Designing an antibody Fv against a bacterial immunity protein

The target is the contact-dependent growth inhibition system immunity protein from Nocardiopsis tropica.

Target sequence: MKSYNGKSQILPPPSETPYSHPAKTTRQSMETLEGNFNNLYRLFGSYLHQDWTIEGETLSKVFEQNNALHEICKGIKQEAKLLLEKGYDNQFLDDIFFGQWGAGYEPEADGLDDWHHVLREIVRYCERYTEVE

Starting Fv, with heavy and light chains each numbered sequentially: VH: EVQLVQSGPELKKPGASVKVSCKASGYTFTAYAINWVRQAPGQGLEWMGWIRVSRGTTTYADDFKGRFVFSLDTSVSTAYLQISSLKAEDTAVYYCEREGHGINWGQGTLVTVSS VL: DIQVTQSPSSLSASVGDRVTITCITSTDIFFSLNWYQQKPGKVPKLLISGASKLQPGVPSRFSGSGSGTDFTLTISSLQPEDVATYYCLQSFGRFRTFGQGTKVEIK

Here is the predicted structure of the unmutated complex.
């Protein structure tokens, strides 16, 4: 299932370029990320929600303490890398994760500076749980 | 040890304003959002919205956009609900709530709006 | 946006009966459904989080199941102290939605 919030009203999309800063309030915004991000959506909506510390007291502990999360780590890793490659600015990612996906996790909870740092840490944690024997 | 303590009951006339406080203790206030929930007499629970404590950003359910304003004073670990232009149908118990780890709801604040 | 339909709105059962309460959501919320118990004059109490995670101190006769759009709270053997109104809460995404509530009474 991949109902990301509907297609028509959610957030101004960024332009494809990192130098673009679209304010899309007068144009009908397409708030959906380009691509399929179902596994990240599940991570943020189901584990990193507004009361996320019940899942683990740090991002690392969330991954460590939730075995069901390990089953989708390969997908999460691929999607996080793709999102990093697209180069969205921090405010856009905040609007997606907090504004659309209902995240409650804050980068500051683990001393991280922004969402790009969080995404890099997510990749690193997923590598532990997809390659360890 | 972890508590949400709300301000006492309020009796108001239509058109007035009220500000309900919710003081948190026993945990890192900025690590959790605060939800506000309404329960009119004899009715079910209604989620009003939440405030992202770390950033002060708010999300309101559609029925609560306008006259209802969430705010914070992080120096005293307190969240606030302000209701302006009070109407009789605003009569309800208002709860602040933090989900998870044994945190119960605040004890509720009865706001009565009566001529 | 996400709608929740809780059923039944009320039920009456005998001590020892198995009681089942359901919540159906308009979209897939994975496991992000909580169950609350509210006794008259009391604040709501969290029973189950993440569809099936029983909270500390909650009797084992309570269980939750389901994922996606269909969720069930089960009381395996109803006790007199279980008289209450029960609410599900979907907590996926930006908005939270309470079910309408199920009032449970003893015959």
């Amino acid at each position: 299932m991949k109902s990301y919030n509907g297609k028509s009203q959610i957030l101004p999309p960024p332009s494809e370029t990192p130098y673009s800063h679209p304010a899309k309030t007068t144009r009908q915004s397409m708030e959906t990320l380009e691509g399929n991000f179902n596994n990240l959506y599940r991570l943020f909506g189901s584990y990193l929600h507004q009361d996320w510390t019940i899942e683990g007291e740090t991002l690392s502990k969330v991954f460590e303490q939730n075995n069901a999360l390990h089953e989708i780590c390969k997908g999460i890793k691929q999607e996080a890398k793709l999102l990093l490659e697209k180069g969205y600015d921090n405010q856009f990612l905040d609007d997606i994760f907090f504004g659309q996906w209902g995240a409650g996790y804050e980068p500051e909870a683990d001393g991280l500076d922004d969402w790009h740092h969080v995404l890099r840490e997510i990749v690193r944690y997923c590598e532990r749980y997809t390659e360890v024997e | 040890e972890v508590q949400l303590v709300q301000s006492g009951p309020e009796l108001k006339k239509p058109g007035a304003s009220v500000k309900v406080s919710c003081k948190a203790s026993g945990y890192t206030f900025t690590a959790y959002a605060i939800n506000w929930v309404r329960q009119a007499p004899g009715q079910g629970l209604e989620w009003m919205g939440w405030i992202r404590v770390s950033r002060g950003t708010t999300t309101y359910a559609d029925d609560f956009k306008g006259r209802f304003v969430f705010s914070l004073d992080t120096s005293v670990s307190t969240a606030y609900l302000q209701i302006s232009s009070l109407k009789a149908e605003d009569t309800a118990v208002y709860y602040c709530e933090r989900e998870g780890h044994g945190i119960n709801w605040g004890q509720g604040t009865l706001v009565t709006v009566s001529s | 946006d996400i709608q929740v339909t809780q059923s039944p709105s009320s039920l009456s059962a005998s001590v020892g009966d198995r009681v089942t309460i359901t919540c159906i959501t308009s979209t897939d919320i994975f496991f992000s459904l909580n169950w609350y118990q509210q006794k008259p004059g009391k604040v709501p109490k969290l029973l189950i989080s993440g569809a099936s995670k029983l909270q500390p101190g909650v009797p084992s006769r309570f269980s939750g199941s389901g994922s996606g759009t269909d969720f069930t709270l089960t009381i395996s053997s109803l006790q007199p102290e279980d008289v209450a109104t029960y609410y599900c809460l979907q907590s996926f995404g930006r908005f939270r939605t309470f079910g309408q509530g199920t009032k449970v009474e003893i015959k």

Binding has not been measured, so every structure and outcome here is a computed prediction.

Step 1. What does heavy Y32G/light S91T do to the starting design?

Prediction: The ranking is essentially unchanged. Glycine gives up the packing of heavy Y32 against target T53, while light 91 only grazes the target as either serine or threonine. That aromatic contact appears dispensable here. The starting sequence remains the working design.

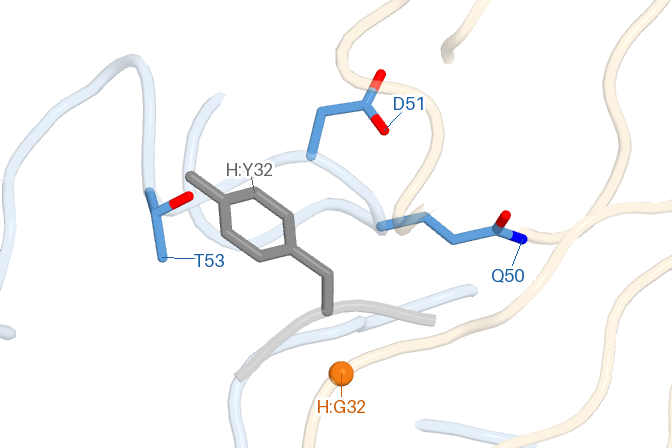
Heavy Y32G near target Q50, D51 and T53, with the old side chain gray, the new orange and the target's residues blue. In every panel, a dashed line is a polar contact in that particular model; the text goes by what most predictions agree on, which may be fewer bonds.

Step 2. How does heavy W50N/T57W fare?

Prediction: It ranks about level and is not kept. Heavy N50 loses the tryptophan's contacts with target Q50 and F98, but heavy W57 covers target D94 as well as F98. Heavy R55 also settles against target F98, while heavy CDR3 loses contacts with target D51 and I54. The gains and losses may cancel.

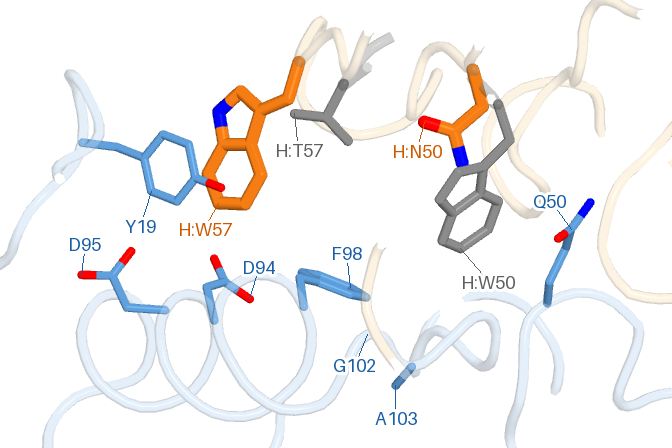
Heavy W50N/T57W with target Q50, D94 and F98.

Step 3. What follows from the charge reversal heavy E99K?

Prediction: The variant ranks lower. Heavy E99 only brushes target D51 and I54, and the lysine variant cannot be placed reliably on the target. A positive charge near an aspartate might seem attractive, and the contacts do not explain the loss.

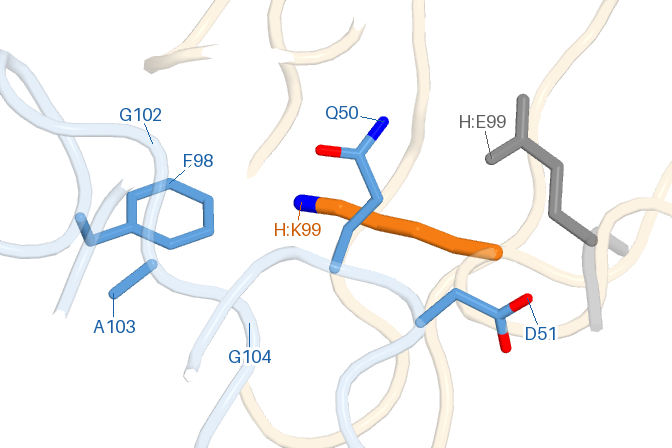
Heavy E99K overlaid on the earlier pose, near target Q50, D51 and F98.

Step 4. What happens with a larger ring, light F92W?

Prediction: The replacement is expected to reduce affinity. Tryptophan keeps the packing on target Y41, G45 and S46, reaches R42 and hydrogen-bonds to Y41. Despite these additions, the pose moves, so the ring may be too bulky to sit comfortably against this helix.

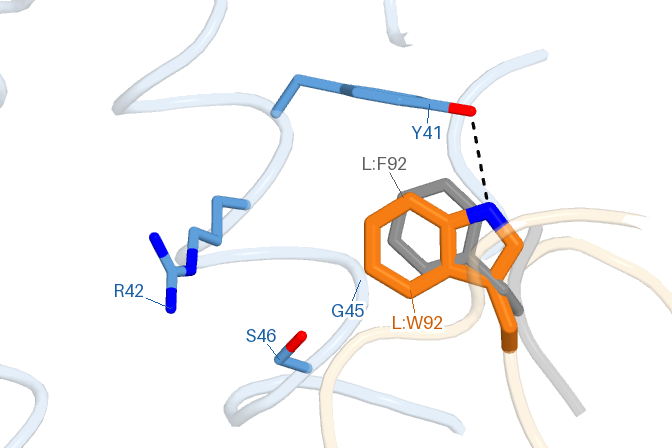
Light F92W against target Y41, R42, G45 and S46.

Step 5. What comes of heavy R55Y/E99K?

Prediction: A predicted loss. Tyrosine removes the charge that pairs heavy R55 with target E108, and no dependable pose emerges. Since heavy E99K alone also ranks lower, the tyrosine's own effect is unclear.

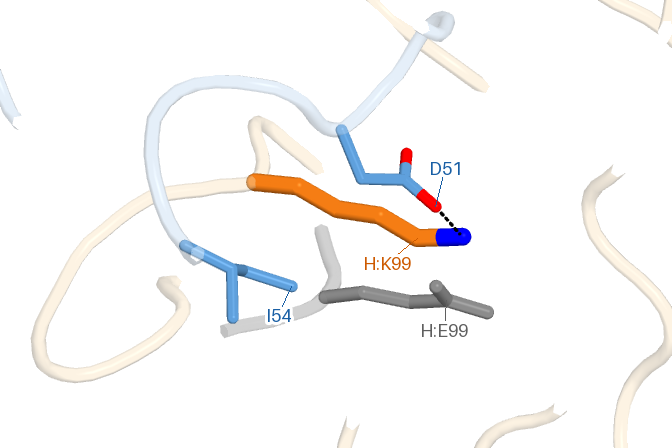
Heavy E99K beside target D51 and I54.

Step 6. How does light F31T/F92L compare?

Prediction: It ranks higher and becomes the working design. Light F31 only skims target R42, whereas the threonine hydrogen-bonds to target Y47. Leucine preserves the packing on target Y41, G45 and S46 with less bulk. In the adjusted pose, light K53 hydrogen-bonds to the target backbone at I54 and E55, and light R96 to target H49, although heavy CDR3 loses contacts with target D51 and I54. Neither replacement can be credited alone.

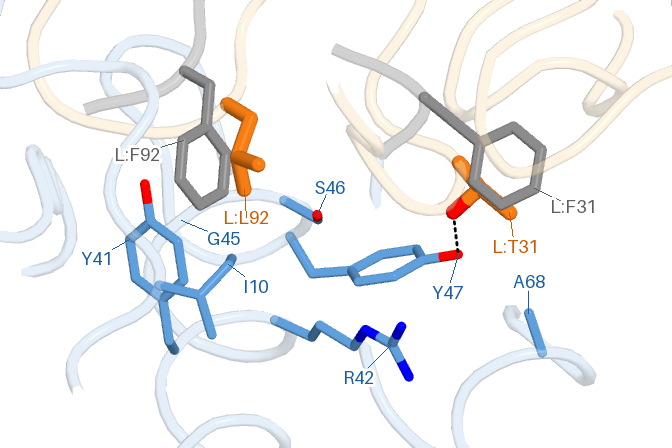
Light F31T/F92L with target Y41, R42, G45, S46 and Y47.

Step 7. What is the effect of heavy R55Y/light R94P?

Prediction: The predicted effect is negative. Heavy R55 now forms a salt bridge with target D94, which tyrosine scarcely reaches. Proline keeps a backbone hydrogen bond to target Q50 and packing on G102, but loses the arginine's contacts with target G99 and Q100. Light R96 also releases target H49. Either missing arginine could be responsible.

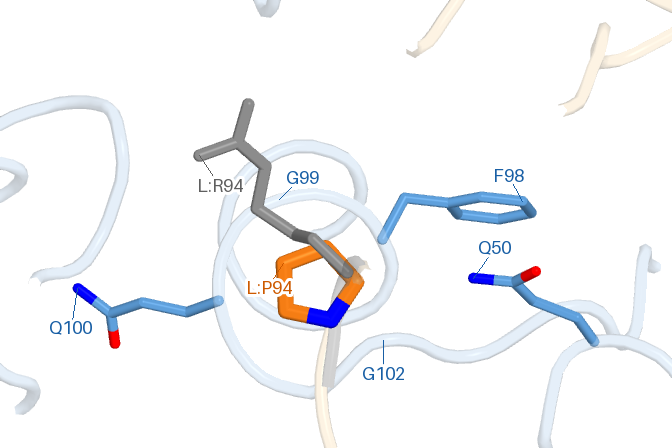
Light R94P near target Q50, G99, Q100 and G102, with the old binder overlaid on the new pose.

Step 8. What does the framework replacement light S49R do?

Prediction: A large predicted gain, which is carried forward. Serine simply rests against target I54. Arginine keeps that contact, hydrogen-bonds to the same residue's backbone and forms a salt bridge with target E55, so its reach and charge probably suit this acidic patch. Elsewhere, heavy Y32 moves onto target D51, and heavy R52 trades its salt bridge with target D94 for contacts with Q50 and the F98 backbone.

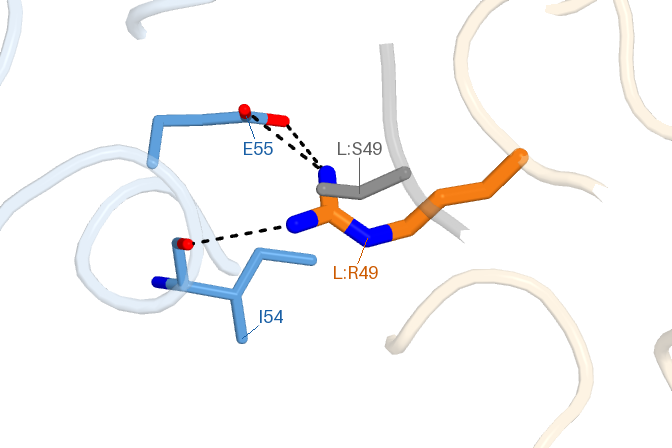
Light S49R beside target I54 and E55.

Step 9. How does the design respond to light S32F?

Prediction: It ranks far lower. The small serine hydrogen-bonds to target S46. Phenylalanine lies against target S46 and Y47 but cannot supply that bond, and the binder shifts, pulling heavy R52 off target Q50 and the F98 backbone. The site seems to need something small and polar.

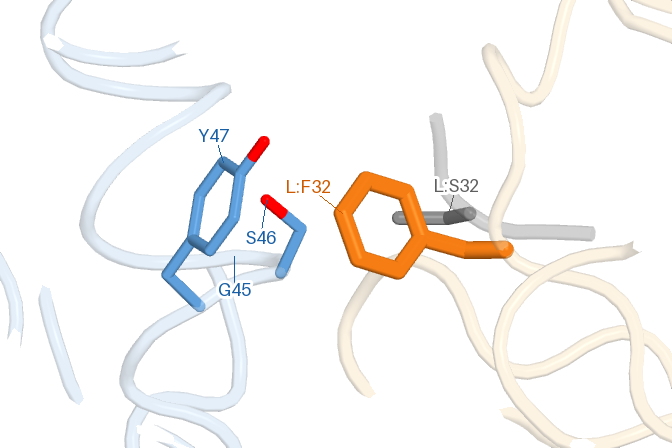
Light S32F with target G45, S46 and Y47.

Step 10. What about light K53I/L92S?

Prediction: The pair is predicted to impair binding severely. Isoleucine cannot reproduce the lysine's salt bridge with target E55 or its hydrogen bond to target N66. Serine hardly reaches target Y41, G45 and S46, which leucine covers. Charge pairing and nonpolar packing disappear together, so their shares cannot be separated.

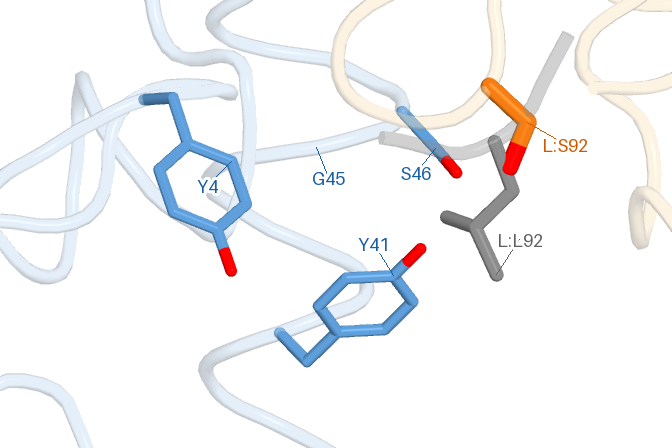
Light L92S near target Y41, G45 and S46.

Step 11. Where does light S32Y rank?

Prediction: Far lower than the working design, with no trustworthy pose. Tyrosine has a hydroxyl, but probably holds it too far out to replace serine's bond to target S46. Together with the phenylalanine result, this suggests limited room.

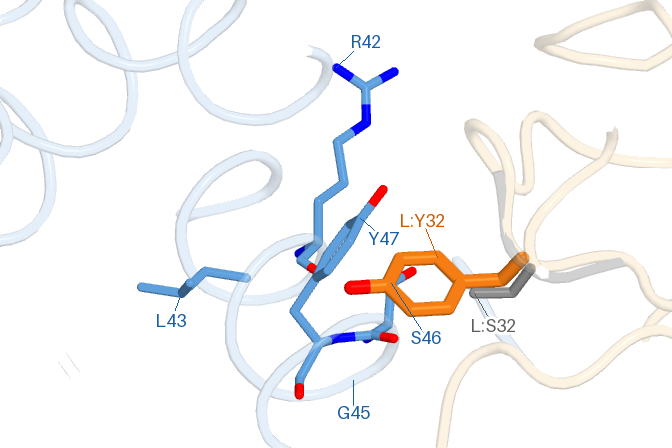
Light S32Y overlaid on the earlier pose, near target G45, S46 and Y47.

Step 12. What results from heavy W50N/G100E?

Prediction: The pair is expected to enhance affinity and joins the working design. Heavy N50 gives up the packing on target Q50. Heavy E100 lies against target H49, D51 and I54, where glycine only grazes D51. Heavy R98 gains a salt bridge with target D51, and heavy T57 meets target F98. Glutamate may help by filling space, but it is not tested alone.

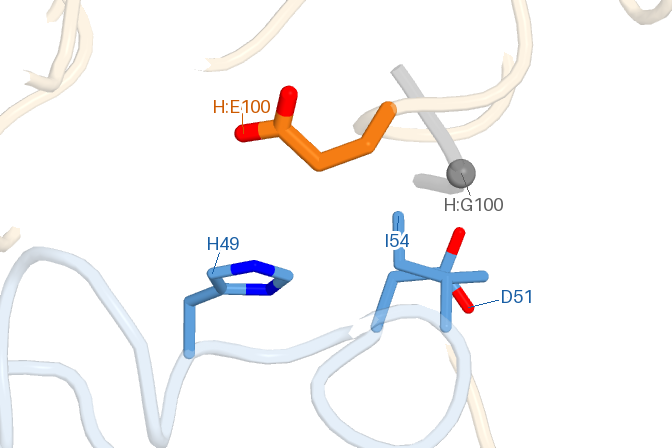
Heavy G100E with target H49, D51 and I54.

Step 13. How does the conservative pair heavy T59N/light T31S perform?

Prediction: It ranks lower. Heavy 59 makes no lasting contact in either form. Light S31 loses threonine's hydrogen bond to target Y47, light D28 loses its salt bridge with target R42, and light F30 leaves target Y47 and A68. Threonine's methyl group may help position this loop, although a heavy-chain effect cannot be excluded.

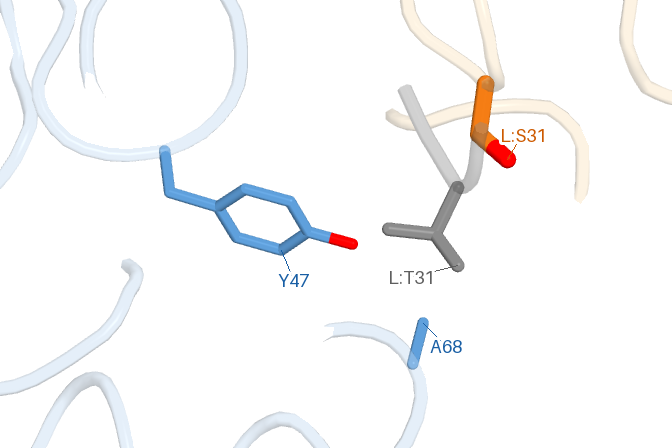
Light T31S near target Y47 and A68.

Step 14. What does light T31G/R94F change?

Prediction: The predicted effect is strongly negative. Light F94 spreads over target G99, Q100 and G102, where arginine rests only on Q100. Glycine, however, loses the bond to target Y47, and the same light D28 and F30 contacts vanish as in step 13. This again suggests that light T31 organizes its loop, though phenylalanine may share the blame.

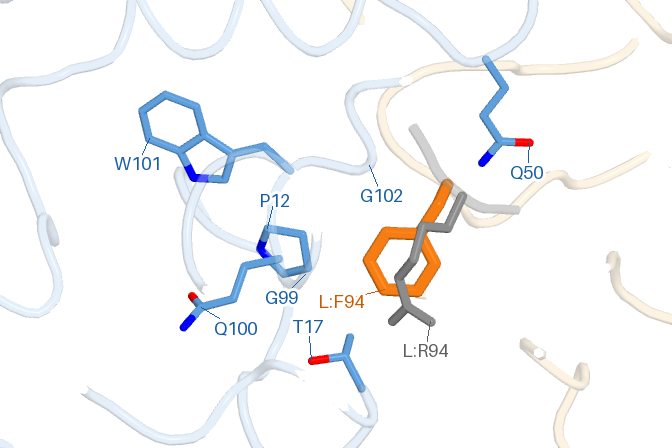
Light R94F with target G99, Q100 and G102.

Step 15. How does light F30Y/R49K turn out?

Prediction: A large predicted loss, with no reliable pose to inspect. Light F30 nestles among target R42, Y47, A68 and I72, a largely nonpolar site that may accommodate a hydroxyl poorly. Lysine may also fail to match arginine's hold on target I54 and E55.

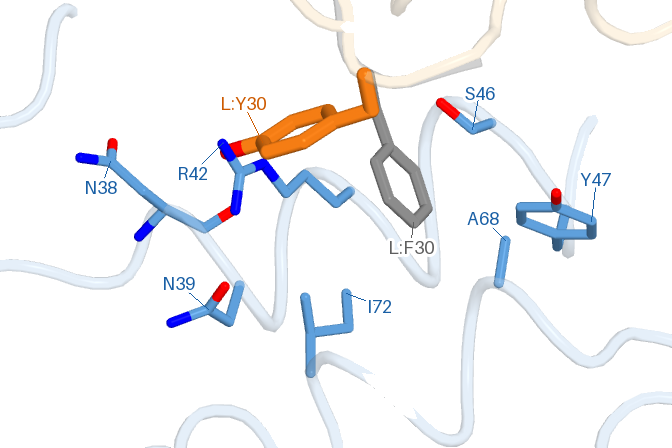
Light F30Y overlaid on the earlier pose, among target R42, Y47, A68 and I72.

Step 16. What does light R49K do alone?

Prediction: It is predicted to impair binding. Lysine keeps the packing on target I54 and the salt bridge with E55 but loses the hydrogen bond to the I54 backbone. Heavy R98 also parts from target D51. Charge alone therefore seems insufficient, and the steeper fall in step 15 suggests that light F30Y adds its own cost.

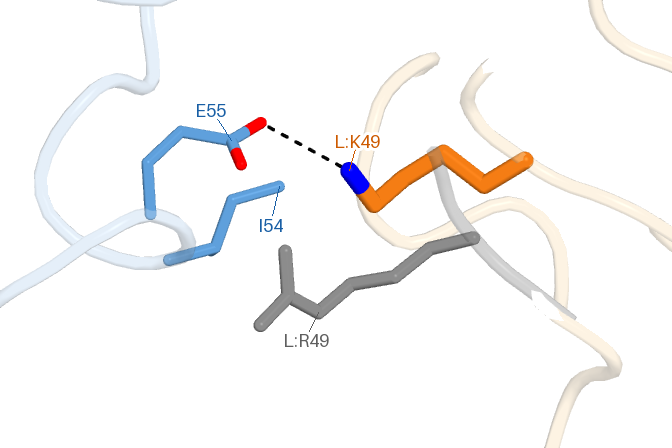
Light R49K beside target I54 and E55.

The best design comes from step 12 and ranks far higher than the start, carrying heavy W50N/G100E and light F31T/S49R/F92L.

Final sequence: VH: EVQLVQSGPELKKPGASVKVSCKASGYTFTAYAINWVRQAPGQGLEWMGNIRVSRGTTTYADDFKGRFVFSLDTSVSTAYLQISSLKAEDTAVYYCEREEHGINWGQGTLVTVSS VL: DIQVTQSPSSLSASVGDRVTITCITSTDIFTSLNWYQQKPGKVPKLLIRGASKLQPGVPSRFSGSGSGTDFTLTISSLQPEDVATYYCLQSLGRFRTFGQGTKVEIK

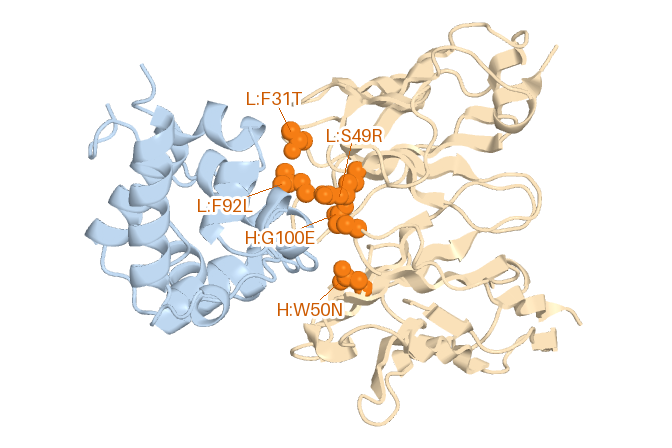
The final complex, with the target pale blue, the binder pale orange and side chains that differ from the start as orange spheres.

The predictions favor arginine at light 49 most clearly, since it engages both the backbone of target I54 and the charge of E55, with light K53 alongside. Against the target helix from Y41 to Y47, they favor phenylalanine at light 30, hydrogen-bonding threonine and serine at light 31 and 32, and a medium-sized nonpolar residue such as leucine at light 92.

On the heavy chain, the favored design sets E100 against target H49, D51 and I54, pairs heavy R98 with target D51, and uses heavy R52 and R55 around target F98 and the acidic D94 and E106. Several of these preferences rest on paired replacements or modelled contacts alone.

The predictions argue against aromatic rings at light 32, tryptophan at light 92, and lysine at light 49 or heavy 99, and probably against trimming light T31 or adding a hydroxyl to light F30. Extra contact from a larger side chain does not by itself bring a predicted gain.